Edits to a nanobody designed against cold shock protein CspB

The target is the bacterial cold shock protein CspB.

Target sequence: MHTGTVKFFHDRKGWGFIEREGCGDAFVHFNDIEGEGYRTLARGEKVVFELVQGPKGDKAIRVARRAEA

Starting nanobody, numbered sequentially along the chain: QVQLQESGGGLVQAGGSLTLSCAVSGLTLGDYAIGWFRQAPGKEREFVAAIRWSSGRTYYTDSVKGRFTISRDNAKNTVFLQMNSLKPEDTAVYYCAAVKAYGNYFQTDDDDYSYWGQGTQVTVSS

Co-folded model of the target and the binder:
Amino acid sequence: MHTGTVKFFHDRKGWGFIEREGCGDAFVHFNDIEGEGYRTLARGEKVVFELVQGPKGDKAIRVARRAEA
Amino acid sequence: QVQLQESGGGLVQAGGSLTLSCAVSGLTLGDYAIGWFRQAPGKEREFVAAIRWSSGRTYYTDSVKGRFTISRDNAKNTVFLQMNSLKPEDTAVYYCAAVKAYGNYFQTDDDDYSYWGQGTQVTVSS
Repeated sequence: MHTGTVKFFHDRKGWGFIEREGCGDAFVHFNDIEGEGYRTLARGEKVVFELVQGPKGDKAIRVARRAEA
Repeated sequence: QVQLQESGGGLVQAGGSLTLSCAVSGLTLGDYAIGWFRQAPGKEREFVAAIRWSSGRTYYTDSVKGRFTISRDNAKNTVFLQMNSLKPEDTAVYYCAAVKAYGNYFQTDDDDYSYWGQGTQVTVSS
């Protein structure tokens, strides 16, 4: 499991990027955000996720909001 | 204003070669990836190749690997698609497109790209 901070998320397009400490940003698609209802993220939210590294680059899956601090 | 202008399309025999160009204006290209998409008659537009402007890193769809090469000319703000060993199934309208790049991830869905050219026809005859 990896942790990061949402850099931005385009609600209408359904994708964004997660910033990681000392690492490059990871891509996130709305289909890979866990939870019910409209799957979206907000800038600055802390998240946990699985990282997939492939030929297209780094992608976050099973993205969940990290509670509190 | 942002403009992407494709050129270099045409008719070519199977096995032949063709080079497409995409001239870009109105963008600070260092923050962008430039991609090529194609749309054959009766089919959905599909990803072909992309290049990240700043790094020169590239990504290709499997059906064109080893045959197509995407490259850029920094001084001319132009992206090229060198197409070799062309097949009739490569016949399509080819579009260049731009998307703001983050991290190392290549977006391959046309819905993710922000700016589009008008397209250039490539026809490969047998």

All structures and binding effects are computational predictions, and none has been measured experimentally.

Design 1 makes two CDR3 edits, Y102M and D112T, and ranks worse than the starting nanobody, which serves as the reference until a better design replaces it. Y102 lies against target K7, F8 and F17, whereas methionine reaches only the phenylalanines. T112 still touches target W15 but lacks the hydrogen bond that D112 makes to it. Either loss could explain the decline.

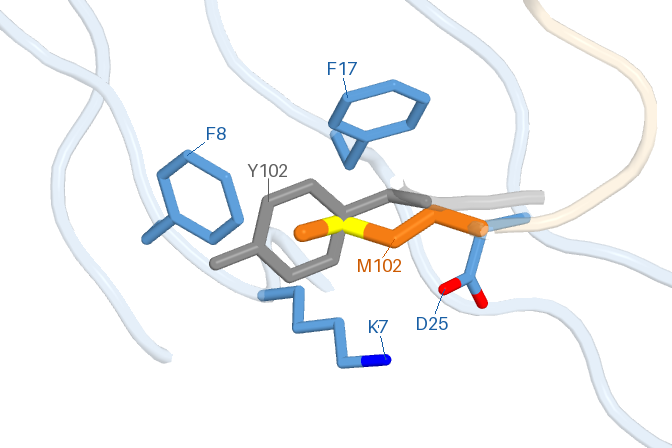
Y102M beside target K7, F8 and F17, with the old side chain gray, the new one orange and target residues blue. Only one of the repeated predictions is pictured each time, with dashes for its possible hydrogen bonds; some don't hold up in repeat predictions, and the text doesn't count them.

Design 2 combines D31L in CDR1 with Y105F in CDR3 and ranks better, becoming the reference. Neither residue at binder position 31 makes lasting contact with CspB. F105, lacking only the tyrosine hydroxyl, keeps the contacts with target F17, F27, K56 and G57. Elsewhere, a backbone hydrogen bond appears between binder D111 and target K13. It may contribute, but the gain cannot be assigned to either edit.

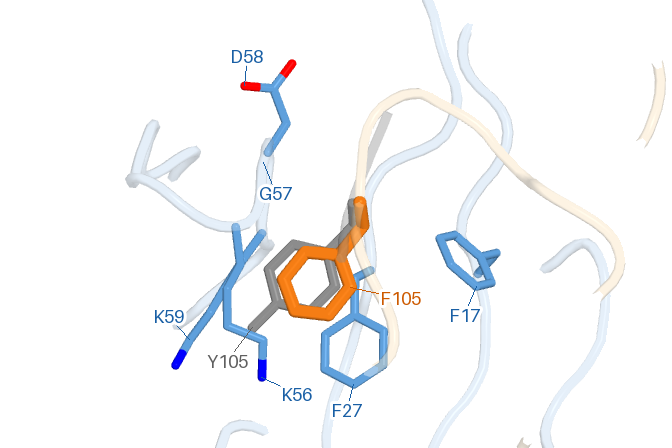
Y105F with target F17, F27, K56 and G57.

In design 3, the CDR3 edits Y102K and F106Y are computed to be very unfavorable. Lysine removes the ring that rests on target K7, F8 and F17 and would bring a positive charge near K7. Tyrosine adds a hydroxyl to the ring beside target K56. The nanobody cannot be placed reliably, so the new contacts are unknown.

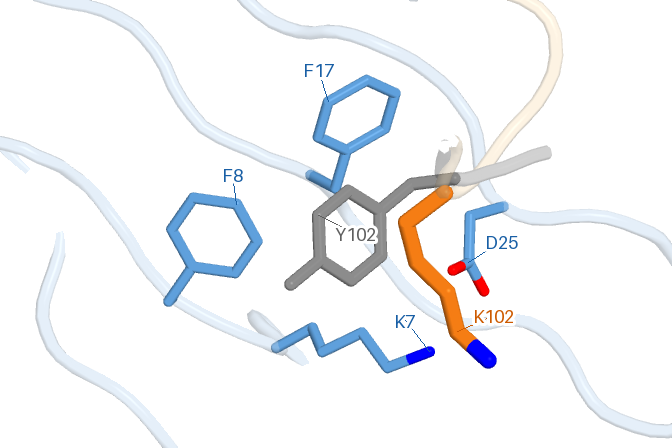
Y102K laid onto the reference pose, near target K7, F8 and F17.

Design 4 carries F106D alone, and the modelled interaction gets much weaker. F106 rests against target K56, and their backbones share a hydrogen bond. No dependable binding geometry emerges with aspartate. Although its charge complements lysine, a small, strongly hydrated side chain may support this stretch of CDR3 less well than a hydrophobic one.

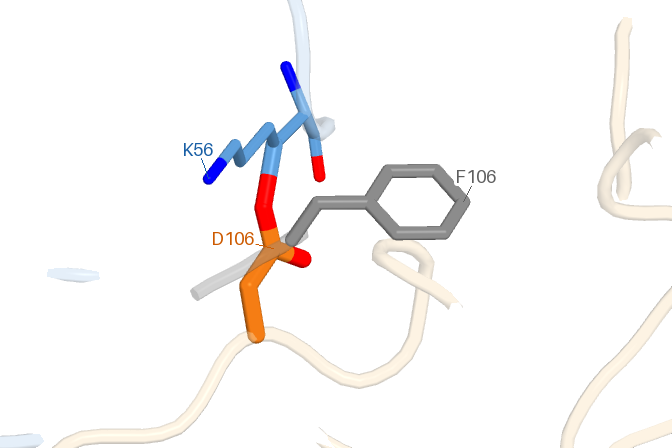
F106D next to target K56.

With Y102I and N104D in CDR3, design 5 ranks far lower. In the reference, N104 lies against target G57 and D58 and hydrogen bonds to D58, including its backbone. Aspartate lacks the amide donor and could repel D58, while isoleucine removes the ring facing target F8 and F17. Both explanations are tentative because the predicted complex is uncertain.

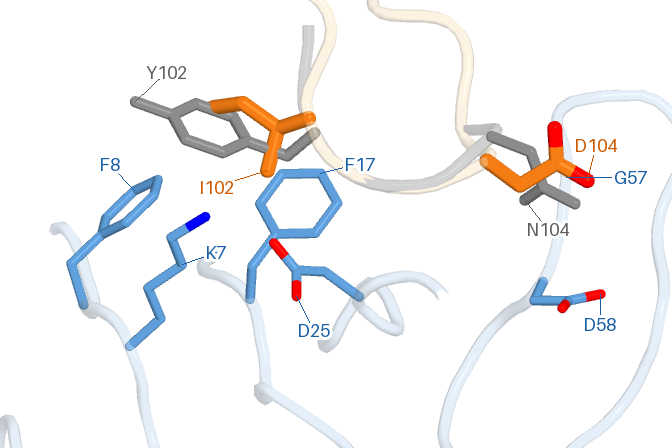
Y102I and N104D with target K7, F8, F17, G57 and D58.

Design 6 introduces Q107M in CDR3, which is computed to be favorable. Glutamine contacts only target W15, whereas methionine reaches both W15 and F27. A flexible, nonpolar thioether probably suits these aromatic side chains better than a polar amide does. Q107M joins D31L and Y105F in the reference.

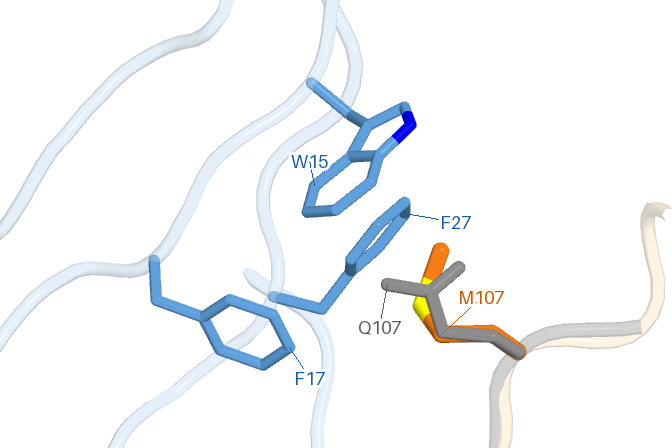
Q107M among target W15, F17 and F27.

Design 7 pairs the CDR3 edits F105L and D112F and ranks far worse. Leucine may fail to fill the space that F105 occupies among target F17, F27, K56 and G57. Phenylalanine cannot reproduce the hydrogen bond from the D112 side chain to target W15. The complex is not reliably modelled, and the two effects cannot be separated.

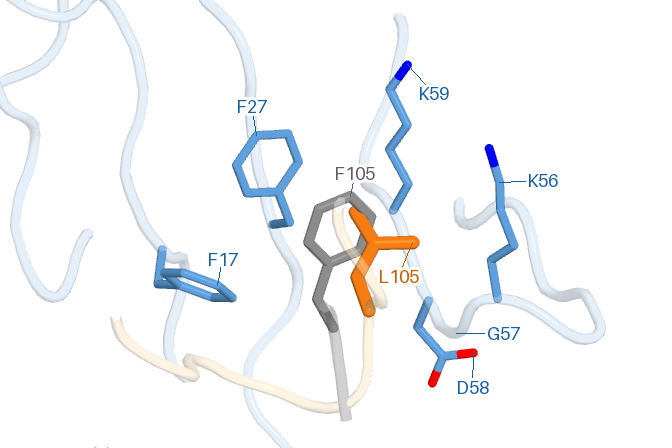
F105L with target F17, F27, K56 and G57.

Design 8, with N104I and D112P in CDR3, ranks much lower. Both edits remove polar side chains at sites of hydrogen bonding, to target D58 and W15 respectively, and proline also restricts the loop backbone. These are plausible costs, although the placement of the variant is too uncertain to confirm them.

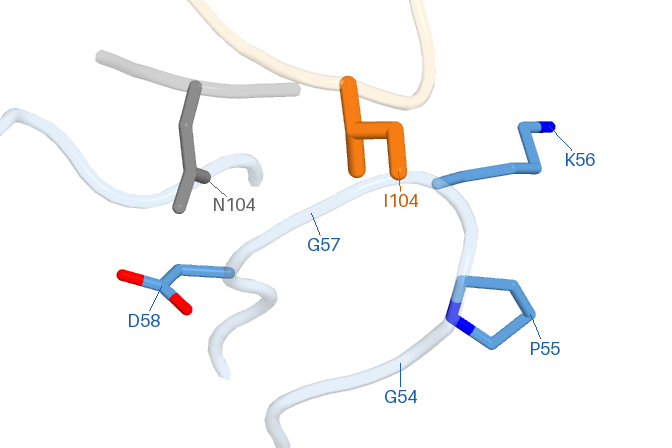
N104I superimposed on the reference pose, near target K56, G57 and D58.

When design 9 brings G103L and D112Q into CDR3, the modelled interaction gets far weaker. G103 only grazes target G24 and D25, but glycine may allow a loop shape that leucine disfavors. Glutamine lengthens and neutralizes the side chain that bonds to target W15. No trustworthy arrangement is predicted, leaving the cause open.

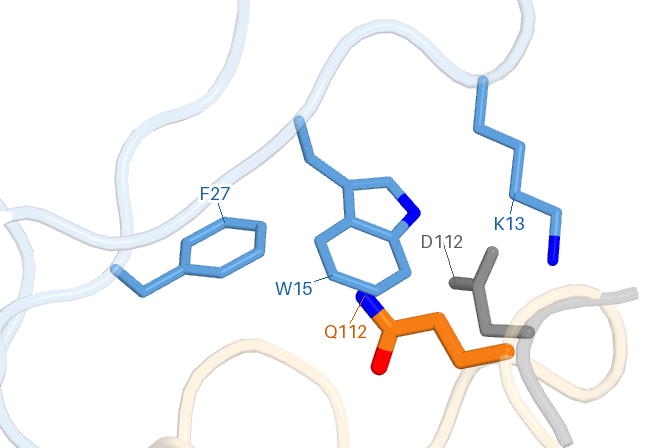
D112Q laid onto the reference pose, with target K13, W15 and F27.

The single CDR3 edit N104R in design 10 is computed to be highly unfavorable. Arginine loses the asparagine's contacts with target G57 and D58 and finds no stable replacement, despite a charge opposite to that of D58. The nanobody shifts, so binder F106 no longer rests on target K56, binder T108 loses its hydrogen bond to that lysine, and binder M107 leaves target F27. Arginine is probably too long for the site.

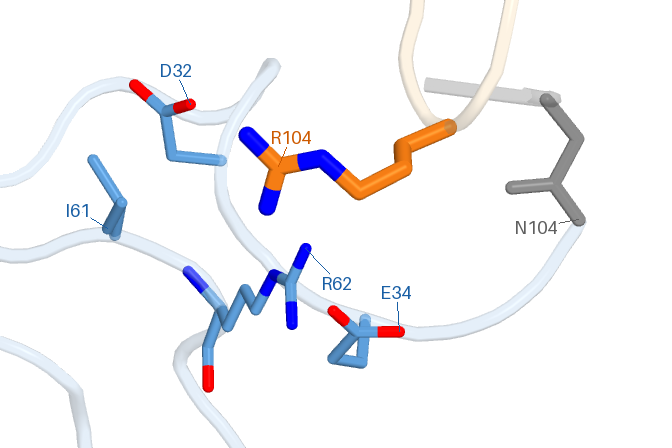
N104R with the earlier nanobody laid onto the new pose, showing target D32, E34, I61 and R62.

Design 11 carries F105P in CDR3 and ranks far worse. Proline removes the aromatic ring that meets target F17 and F27 and constrains the backbone between two other contact residues. Either change could disrupt the interface, but the model gives no reliable view of the result.

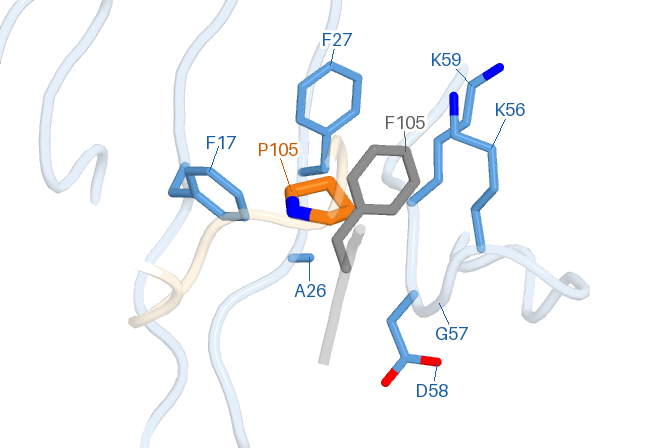
F105P superimposed on the reference pose, with target F17, F27, K56 and G57.

Design 12 combines R52L in CDR2 with F106I in CDR3, and the modelled interaction gets stronger. Binder position 52 has no persistent target contact before or after. I106 gives up the phenylalanine's packing against target K56 but keeps the backbone hydrogen bond, so a ring appears unnecessary here. Binder R57 also gains hydrogen bonds to the backbone of target P55 and K56. Which edit helps is unresolved, and both pass into the reference.

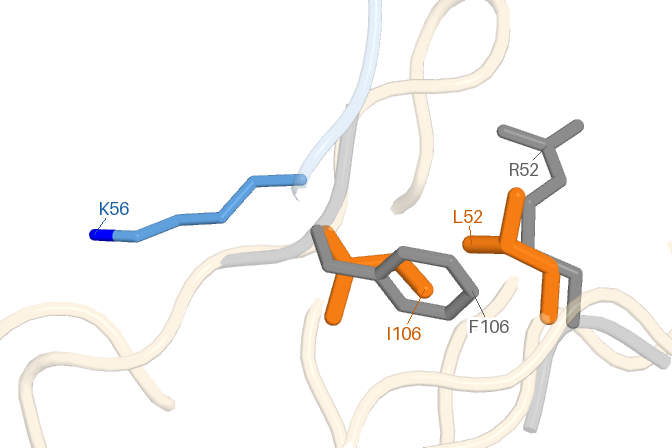
F106I and R52L, shown with target K56.

Design 13, with Y102D and G103L in CDR3, ranks far lower. D102 forms a salt bridge with target K7 in place of the tyrosine's packing on K7, F8 and F17, and L103 loses the glycine's faint contact with target D25. Binder N104 loses its packing on target G57 and its bond to the D58 backbone, and binder R57 loses its bond to target K56. New packing by binder R57 and I106, together with the salt bridge, apparently does not compensate.

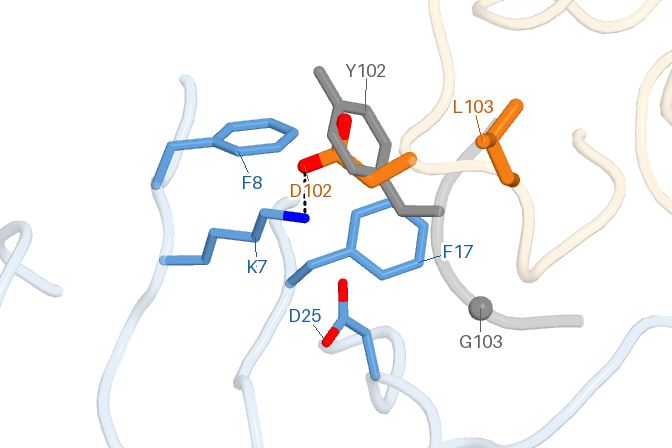
Y102D and G103L near target K7, F8, F17 and D25.

Design 14 restores the original CDR3 tyrosine through F105Y and ranks about the same, so the reference keeps F105. Both rings contact target F17, F27, K56 and G57. The hydroxyl seems to matter little in this background, which cautions against crediting the gain in design 2 to its removal.

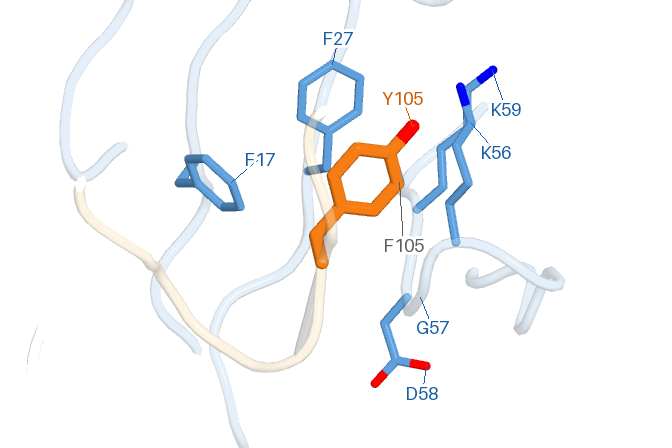
F105Y with target F17, F27, K56 and G57.

In design 15, R57I in CDR2 is computed to be roughly neutral and is not retained. Isoleucine loses the arginine's hydrogen bonds to the backbone of target P55 and K56 and makes no lasting contact of its own. Those bonds may offer little net benefit, perhaps because water can satisfy the same groups.

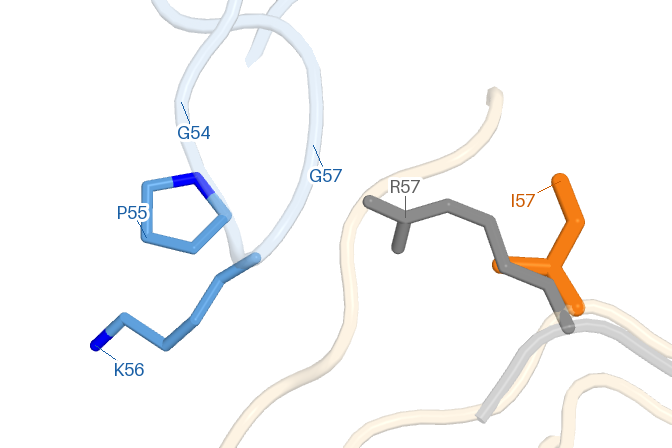
R57I near target P55 and K56.

Design 16 makes the CDR3 edit Y102M on its own, and the modelled interaction gets much weaker. As in design 1, methionine touches target F8 and F17 but misses K7. A new salt bridge between binder D112 and target K13 does not offset the change. The broad, flat tyrosine probably covers this surface in a way that a flexible hydrophobic chain cannot.

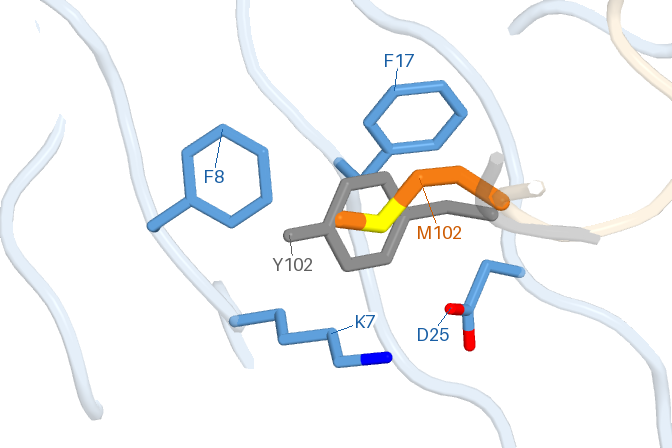
Y102M beside target K7, F8, F17 and D25.

With R57T in CDR2, design 17 ranks about level with the reference, which stays unchanged. Threonine also gives up the bonds to target P55 and K56 without replacing them. Since both a polar and a nonpolar substitute are tolerated, these bonds are unlikely to explain the gain in design 12.

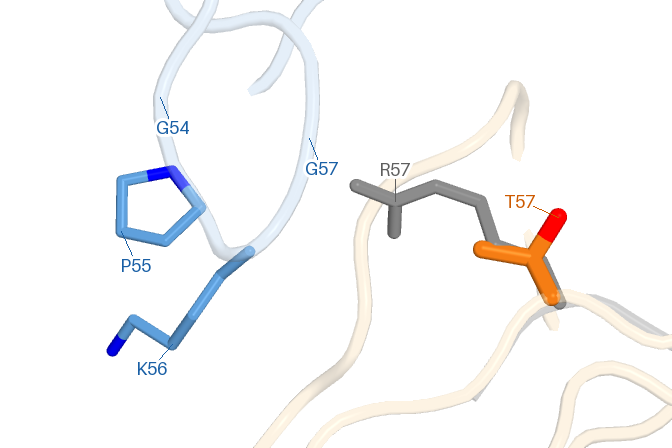
R57T near target P55 and K56.

Design 18 joins Y59T in CDR2 to D112Y in CDR3 and ranks much worse. Y59 lies against target P55 and K56, whereas the shorter threonine only brushes P55. Y112 contacts target W15 and F27 but lacks the hydrogen bond to W15, and binder M107 gains contact with target F17. The lost packing, the lost bond or both may outweigh these additions.

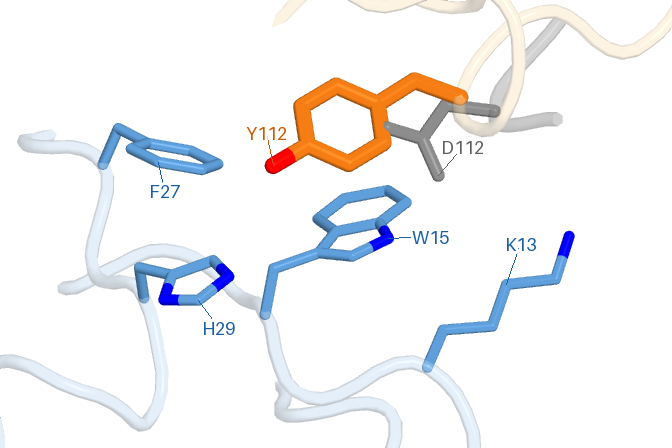
D112Y with target K13, W15, F27 and H29.

In design 19, the CDR3 edit N104L is computed to be strongly unfavorable. Leucine only skims target K56 and G57, and the hydrogen bonds to target D58 disappear. Because leucine is fairly close to asparagine in shape, the result suggests that the polar amide is what this site needs.

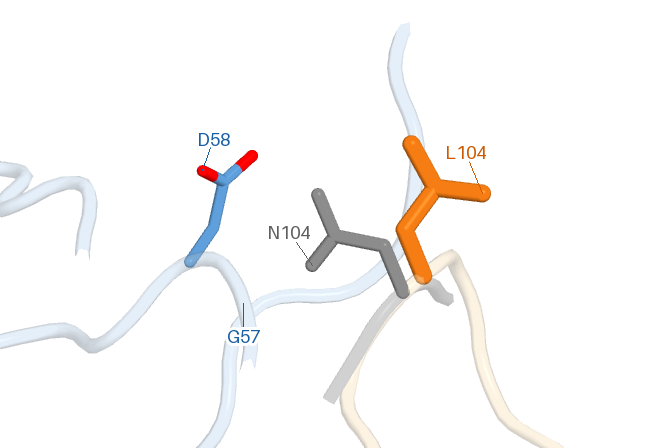
N104L beside target G57 and D58.

The best design overall is design 12, which carries D31L, R52L, Y105F, F106I and Q107M. It ranks far better than the starting nanobody, and its interface is predicted with confidence.

Final sequence: QVQLQESGGGLVQAGGSLTLSCAVSGLTLGLYAIGWFRQAPGKEREFVAAILWSSGRTYYTDSVKGRFTISRDNAKNTVFLQMNSLKPEDTAVYYCAAVKAYGNFIMTDDDDYSYWGQGTQVTVSS

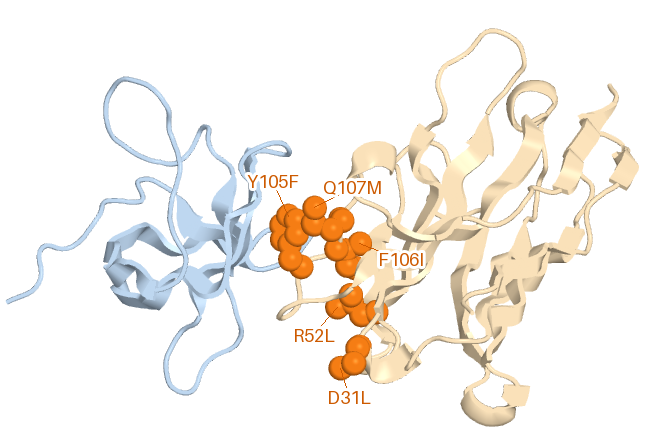
The final complex, with CspB pale blue, the nanobody pale orange and side chains that differ from the start as orange spheres.

The predictions favor a binder whose CDR3 covers the aromatic face of the CspB strands and hydrogen bonds to the adjoining K56 to D58 segment. On the face, they favor tyrosine at binder position 102 against target K7, F8 and F17, phenylalanine or tyrosine at 105 against target F17 and F27, and methionine at 107 against target W15 and F27. Along the segment, they favor asparagine at binder position 104 to bond with target D58, and a hydrophobic residue such as isoleucine at 106, whose backbone bonds with target K56. Binder Y59 and T108 also contact that lysine, and binder D112 bonds with target W15, although no edit isolates their contributions. Binder position 57 tolerates isoleucine or threonine.

The predictions disfavor removing the ring at binder position 102 or 105, replacing the amide at 104 with a nonpolar or long charged side chain, and placing aspartate at 106. They also caution against trading established packing or the bonds to target D58 for a new salt bridge.